The target is an L,D-TPase catalytic domain-containing protein from bacteria.

Target sequence: MLGALLGLFVASAAHASGTTHADKVVVIKGENLLLLLHNGKILKSYKVAVGRNPGRRVRRGDNRTPEGNYVIDRRNPRSGFYKALHISYPNASDIRMAKKLGVSPGGEVLIHGLPEGFEDLGASHADFNWTRGCIAVSNEEMDEIWDLVADGTPVRILP

Starting minibinder sequence: MRIRLSDRRVVFLLLIFLHDFAGASPRERRRIRRIFRRLVRRMGYEDGEIDRFDRYFDRQERRLER

Modelled complex:
Amino acid sequence: MLGALLGLFVASAAHASGTTHADKVVVIKGENLLLLLHNGKILKSYKVAVGRNPGRRVRRGDNRTPEGNYVIDRRNPRSGFYKALHISYPNASDIRMAKKLGVSPGGEVLIHGLPEGFEDLGASHADFNWTRGCIAVSNEEMDEIWDLVADGTPVRILP
Amino acid sequence: MRIRLSDRRVVFLLLIFLHDFAGASPRERRRIRRIFRRLVRRMGYEDGEIDRFDRYFDRQERRLER
């Protein structure tokens, strides 16, 4: 543990000539984890809050986080939840499912921080799933994700 | 403005309601506020404290208009 912590800080300062960016984001809903990957290796791991209801999102308002393959397709630096990265929900599979069920798949699935005034909560915000389907992190963690994840980065959301 | 987060029940309740508020229509936002105010009053919060909670909803509403 000590070497890993020191390696992280030293690697950031002495690691190659630049910052290693994520080439994939993996969210594991059952573990409340978000992983940033580069070439199959974990760069960062975060405890996250997800949708209040378990299971795969199938319709607007079901308070579930979607599952499947997406991309980060836009971002908002001045979100009501600090900063936000937009996940490309719904994908084609989600649209087909929603059409089969005769419902709207909804949208606006984000990776975002905490609202103003909740900064001191830190990682403990994720002690409970409190979102309507978005994936929430602390603001410090959101700053890291913001810097390490570019638009176009693939996102895989697993159960 | 910074909330004192010693009452974890109200902190998570406020997070849940702010997230609902962000995705809601203007009419639904008014309903969400009414429900929240009623709920925290039942938890024993005084009117002055309840008015302070309204400022979190005001901030969210302003940001959603951007």

Every structure and outcome described here is a model's prediction, and none has been measured.

## Round 1: L5W

Would dropping L5W from the panel mean missing a better binder?

Result: No, predicted binding is about the same. In the loop before the binder's first helix, L5 lies against target D120 and L121, while tryptophan rests on G117 and F118 instead. One contact patch seems to substitute for the other. The starting design remains the current lead.

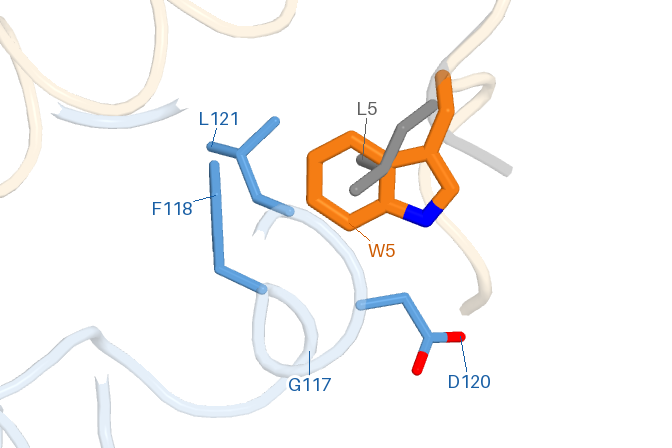
L5W beside target G117, F118, D120 and L121, with the old side chain in gray, the new in orange and target residues in blue. Throughout, dashed lines are the polar contacts of just the one model drawn; the text follows the consensus of the predictions, so the two can differ.

## Round 2: L5I

Is the L5I variant an upgrade or a downgrade for binding?

Result: Neither; it is predicted to be a sideways move and is not kept. Isoleucine gives up leucine's packing on target D120 and L121 and finds no lasting replacement, suggesting that this loop position contributes little.

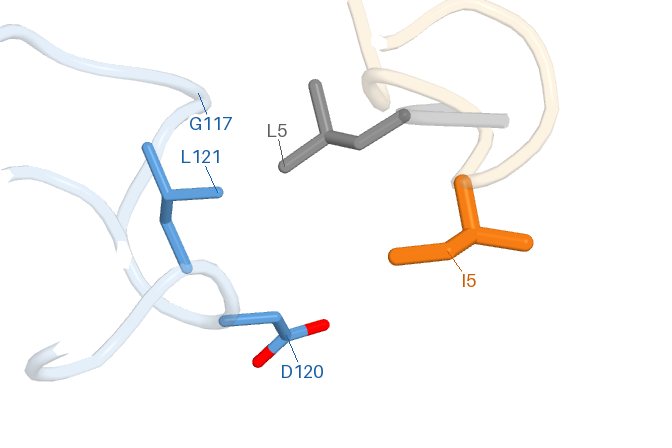
L5I near target G117, D120 and L121.

## Round 3: G23D+R59A

How does G23D+R59A affect recognition of the target?

Result: Predicted recognition is essentially the same, so the lead stands. In the first helix, G23 only grazes target R132, whereas aspartate forms a salt bridge with it. In the third helix, alanine still touches target E116 but loses arginine's salt bridge. The gain and loss may cancel, or both may matter little.

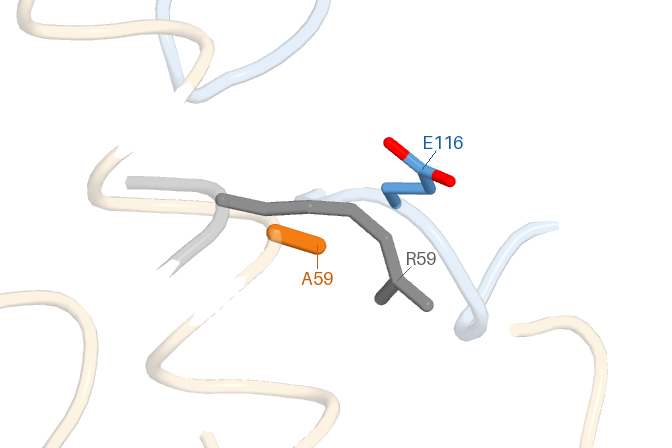
R59A beside target E116.

## Round 4: G23Q

Is the G23Q variant expected to keep, gain or lose binding?

Result: It is likely to keep its predicted binding, and is not adopted. Like glycine, glutamine only brushes target R132, so the longer polar side chain adds no firm interaction.

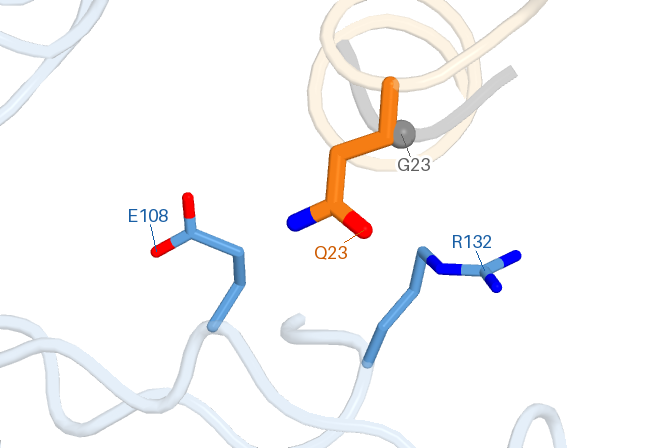
G23Q near target E108 and R132.

## Round 5: F12R

Does F12R favor or disfavor binding?

Result: It favors predicted binding and becomes the current lead. In the first helix, F12 sits against target H125 and F128, while arginine keeps only F128. Binder L15 also reaches F128 now, and V11 leaves target F118. Arginine can pack with its long stem while its charged tip stays in water, which may suit this spot, but the contacts do not clearly explain the gain.

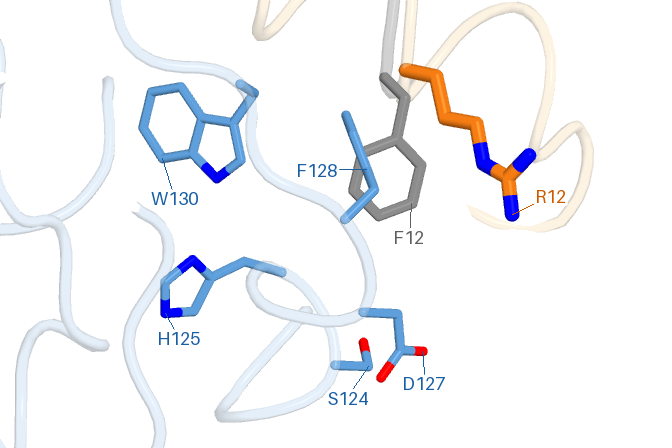
F12R near target H125, D127, F128 and W130.

## Round 6: I3V+H19E

Is binding preserved, improved or reduced following I3V+H19E?

Result: Predicted binding is greatly reduced, and the pair is discarded. Valine in the opening loop loses I3's contact with target F118. H19, in the first helix, nestles among target F81, W130, T131, R132 and C134, hydrogen bonding to H112 and the R132 backbone. Glutamate keeps those bonds but loses C134. Putting a negative charge in place of an enclosed ring is the likelier cause, although the mutations are not separated here.

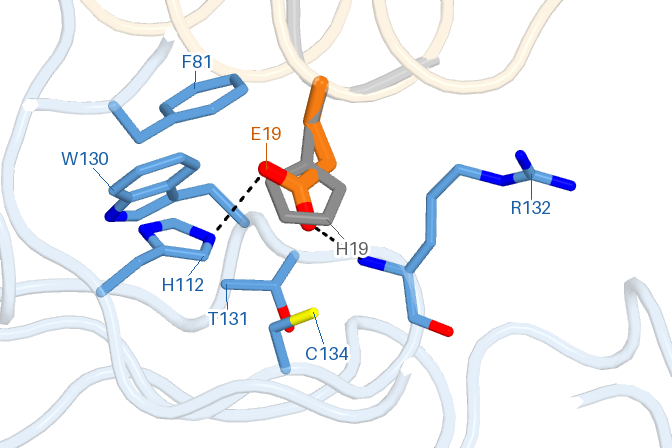
H19E among target F81, H112, W130, T131, R132 and C134.

## Round 7: Y56F

Would leaving out Y56F mean missing a better binder?

Result: No, it can go; predicted binding declines. Y56, in the third helix, lies against target E116 and F118 and hydrogen bonds to the E116 backbone. Phenylalanine retains only the F118 contact. Since the mutation removes just a hydroxyl, that group probably helps anchor the ring to the target loop.

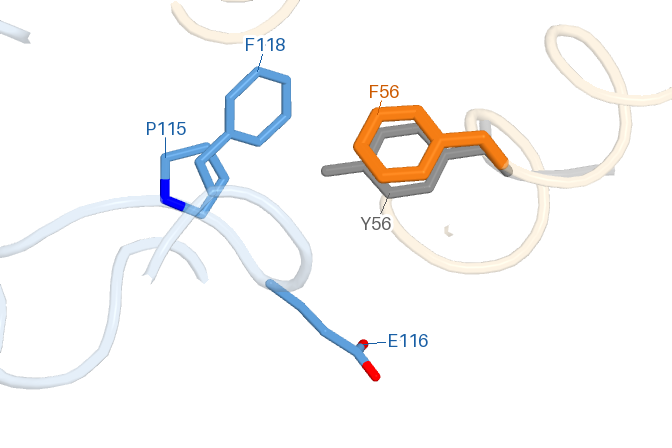
Y56F beside target P115, E116 and F118.

## Round 8: I35R+Q60F

Does I35R+Q60F upgrade or downgrade binding?

Result: It is a predicted upgrade, and both mutations join F12R in the current lead. Position 35, in the second helix, has no lasting target contact before or after. In the third helix, Q60's hydrogen bond to target E116 gives way to a phenyl ring against G80, F81 and P115. Covering this largely nonpolar patch plausibly explains the gain, but neither mutation is tested alone.

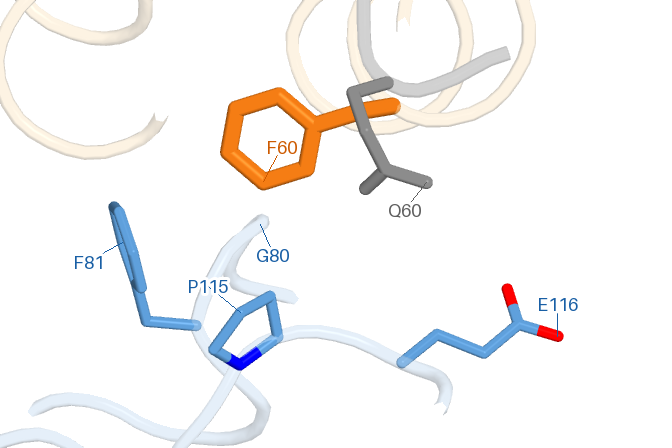
Q60F beside target G80, F81, P115 and E116.

## Round 9: R12H+H19E

What does R12H+H19E do to recognition of the target?

Result: Predicted recognition suffers badly, and the lead is unchanged. Histidine at 12 still touches target F128, as arginine does, though binder L15 loses that contact. Glutamate at 19 keeps the hydrogen bond to target H112 but loses both C134 and the bond to the R132 backbone. A second large drop involving H19E points toward position 19, without clearing R12H.

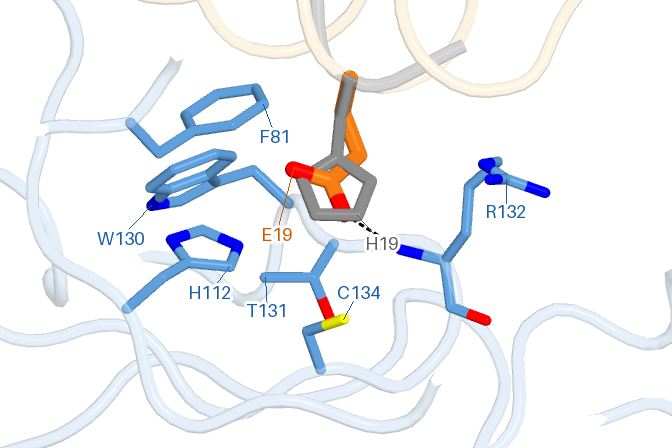
H19E surrounded by target F81, H112, W130, T131, R132 and C134.

## Round 10: I16A+Y56F

Should the I16A+Y56F variant keep, gain or lose binding?

Result: It is predicted to lose binding and is set aside. I16, in the first helix, packs against target R52, F128 and W130. Alanine keeps R52 and adds a backbone hydrogen bond to it, but no longer reaches the aromatic rings. Y56F again removes the bond to the target's E116 backbone. Because Y56F is unfavorable alone, the cost of I16A is uncertain.

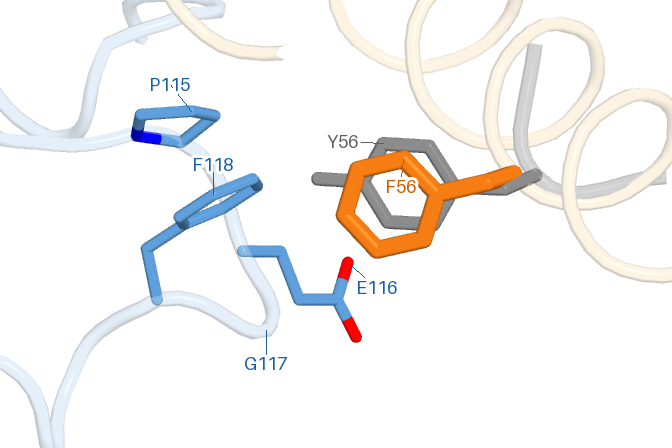
Y56F near target P115, E116, G117 and F118.

## Round 11: R2K+I3V

Is binding favored or disfavored by R2K+I3V?

Result: Neither, according to the prediction, so the pair is not kept. In the current lead, neither loop residue holds a steady target contact. Lysine skims target G117 and D120, while valine packs against G117 and F118 and forms a backbone-to-backbone hydrogen bond with G117. These additions bring no evident benefit. Tolerance of I3V here also points to H19E as the problem in round 6.

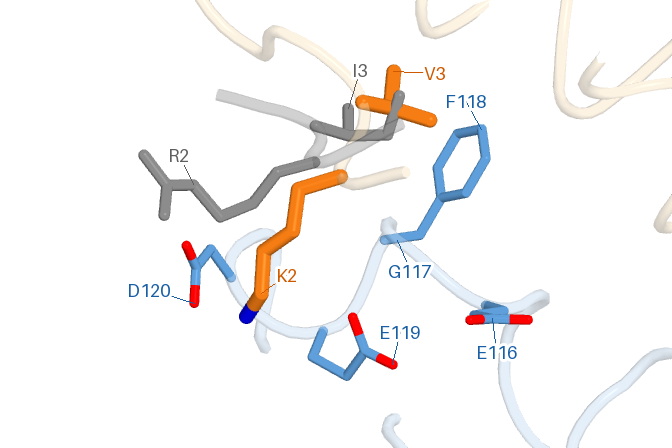
R2K and I3V near target G117, F118 and D120.

## Round 12: R8Y+L15V

Does R8Y+L15V preserve, improve or reduce binding?

Result: It sharply reduces predicted binding and is rejected. Both positions lie in the first helix. R8 has no stable target contact in the lead, and tyrosine only grazes target D127 and F128. L15 spans target P115, F118, F128 and W130, but the shorter valine misses P115. Binder Y56 also loses target F118. Poorer filling of this hydrophobic patch, and valine's weaker preference for helices, may be responsible, though R8Y could contribute.

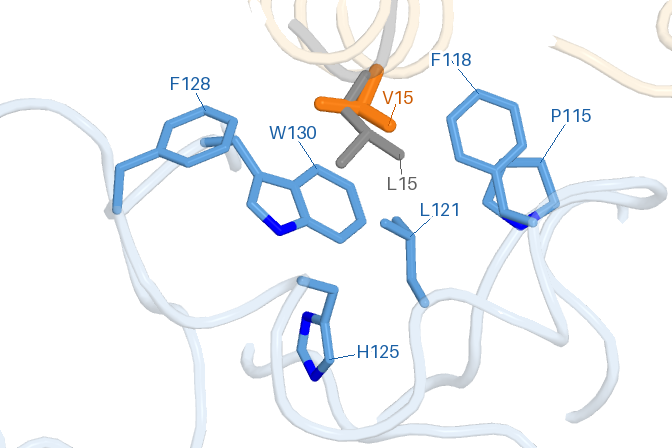
L15V among target P115, F118, F128 and W130.

## Round 13: I32L+Y56F

If I drop I32L+Y56F, do I miss a better binder?

Result: No, drop it; predicted binding falls. Neither isoleucine nor leucine at 32, in the second helix, steadily touches the target. F56 still packs against target E116 and F118 but cannot make tyrosine's hydrogen bond. As in rounds 7 and 10, the missing hydroxyl is a likely cause.

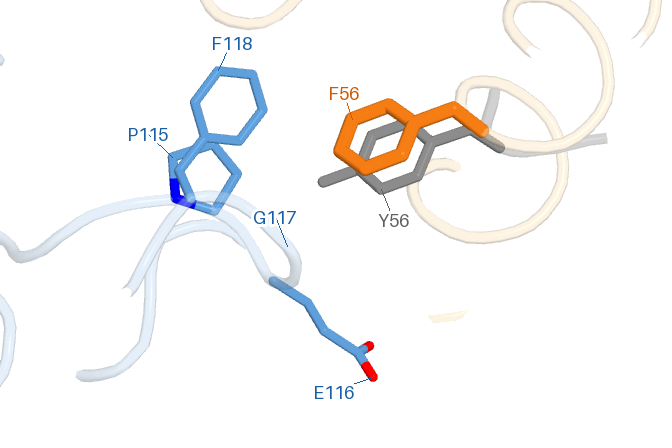
Y56F alongside target P115, E116, G117 and F118.

## Round 14: R2K

Is R2K alone an upgrade or a downgrade?

Result: Neither; predicted binding holds level, and the lead stays. Arginine and lysine are both positive, and neither settles against the target from this loop position, so the interface has little to gain or lose.

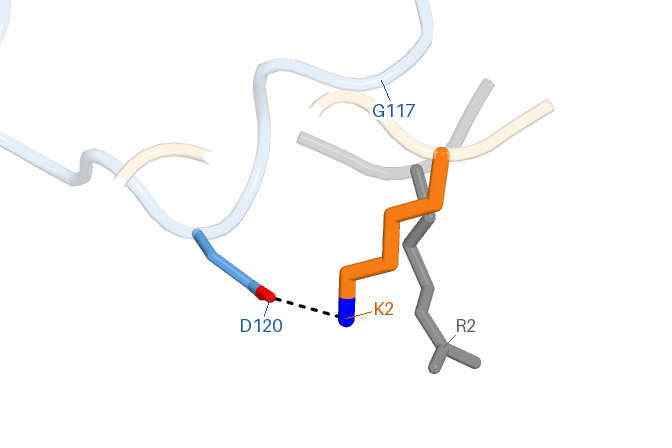
R2K near target G117 and D120.

## Round 15: L14D

How is recognition of the target affected by L14D?

Result: Predicted recognition suffers, so L14 is retained. This first-helix leucine rests against target F118, which aspartate scarcely reaches. Binder V11 also loses target L121, and R12 and L15 lose F128. A short, charged side chain is a poor partner for a phenyl ring and may loosen this stretch of helix.

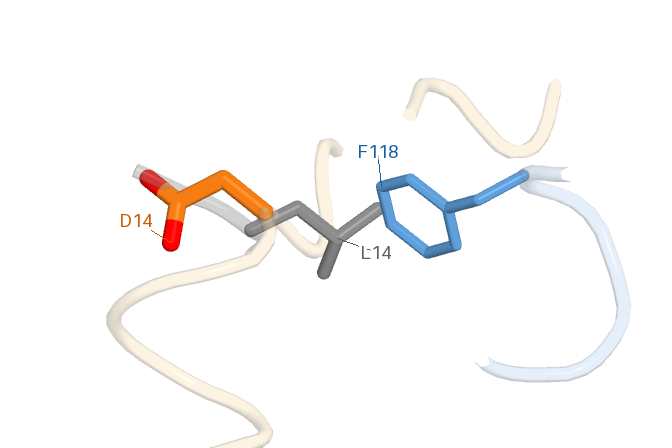
L14D beside target F118.

## Round 16: H19Y

Is H19Y expected to keep, gain or lose binding?

Result: It is predicted to lose a great deal of binding and is not adopted. Tyrosine keeps histidine's packing partners and the hydrogen bond to target H112, and now packs against H112 too, but the bond to the R132 backbone disappears. That bond is unlikely to be the whole story, since glutamate retains it in round 6. The pocket seems to need histidine's particular size and polarity.

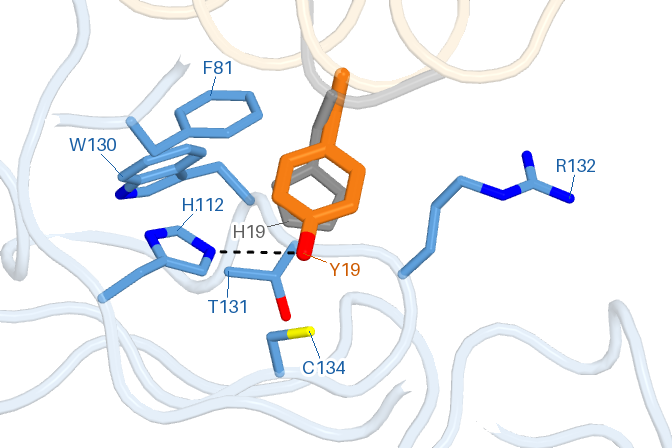
H19Y among target F81, H112, W130, T131, R132 and C134.

## Round 17: L18W

Does L18W work for or against binding?

Result: It strongly disfavors predicted binding and is discarded. L18, in the first helix, contacts target P115 and F118, whereas tryptophan keeps only P115. Binder Y56 also loses its packing on target E116 and F118 and its hydrogen bond to the E116 backbone. The bulky ring probably crowds Y56 out of place.

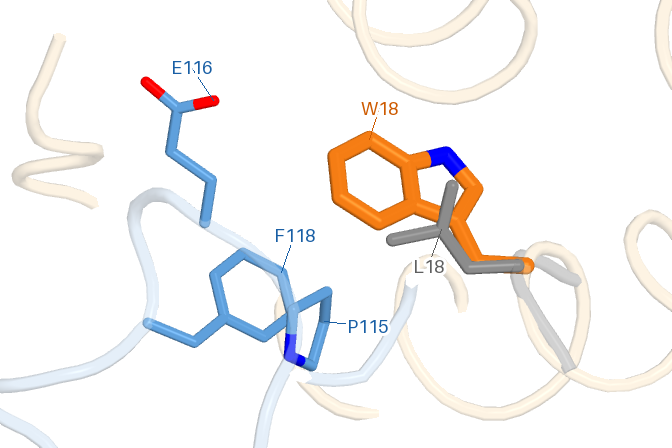
L18W beside target P115, E116 and F118.

## Round 18: I3N+L64F

Is binding preserved, improved or reduced with I3N+L64F?

Result: Predicted binding is preserved, and the lead is unchanged. Loop position 3 has no lasting target contact with either side chain. In the third helix, phenylalanine packs against target G80, which L64 only skims, and binder R66 gains a backbone hydrogen bond to target R78. Binder I16 loses target F128, and Y56 loses its packing and hydrogen bond with E116. The gains may offset these losses, but the contacts do not settle it.

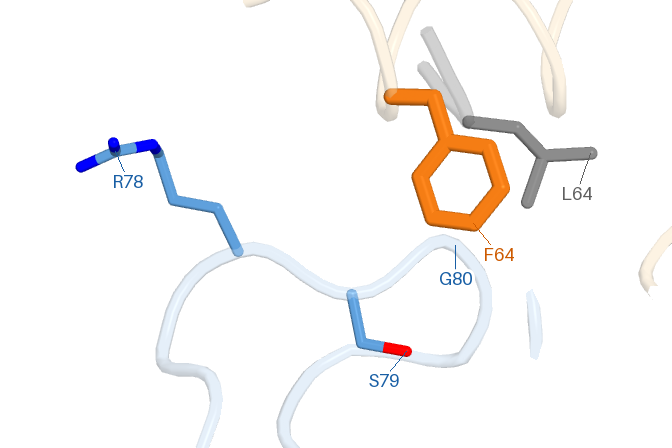
L64F near target R78, S79 and G80.

## The final design

Which design comes out best?

The round 8 lead, carrying F12R+I35R+Q60F, is predicted to bind far better than the starting design, with a confidently modelled interface.

Final sequence: MRIRLSDRRVVRLLLIFLHDFAGASPRERRRIRRRFRRLVRRMGYEDGEIDRFDRYFDRFERRLER

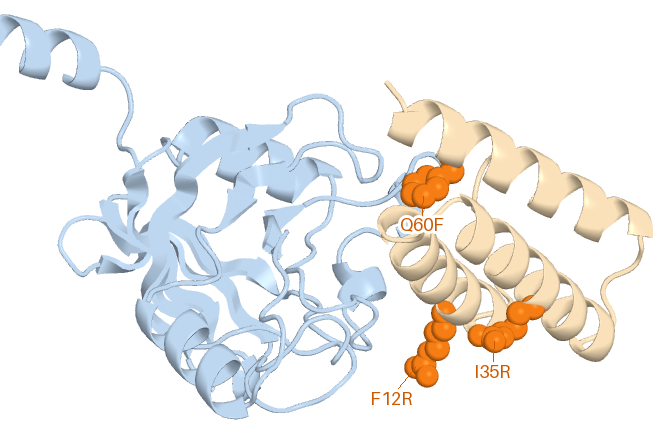
The whole final complex, with the target in pale blue, the binder in pale orange and side chains that differ from the start as orange spheres.

## What this target wants

What do the predictions favor in a binder?

They favor a helix that places histidine at 19 in the pocket formed by target F81, H112, W130, T131, R132 and C134. Around it, they favor medium-sized hydrophobic side chains: L14, L15 and L18 against the target's P115 and F118 patch, with L15 and I16 covering F128 and W130. The evidence is direct for L14 and L18, but comes from paired mutations for L15 and I16. At 12, arginine is preferred to phenylalanine beside target F128.

On the third helix, the predictions favor tyrosine at 56, whose hydroxyl can reach the target's E116 backbone. They probably also favor phenylalanine at 60, over target G80, F81 and P115, though that gain comes together with I35R.

Binder positions 2, 3, 5, 23, 59 and 64 appear tolerant of the substitutions tried, and added contacts there bring no predicted gain. The changes to avoid are tyrosine or glutamate at 19, aspartate at 14, tryptophan at 18, loss of the hydroxyl at 56 and, probably, a shorter side chain at 15.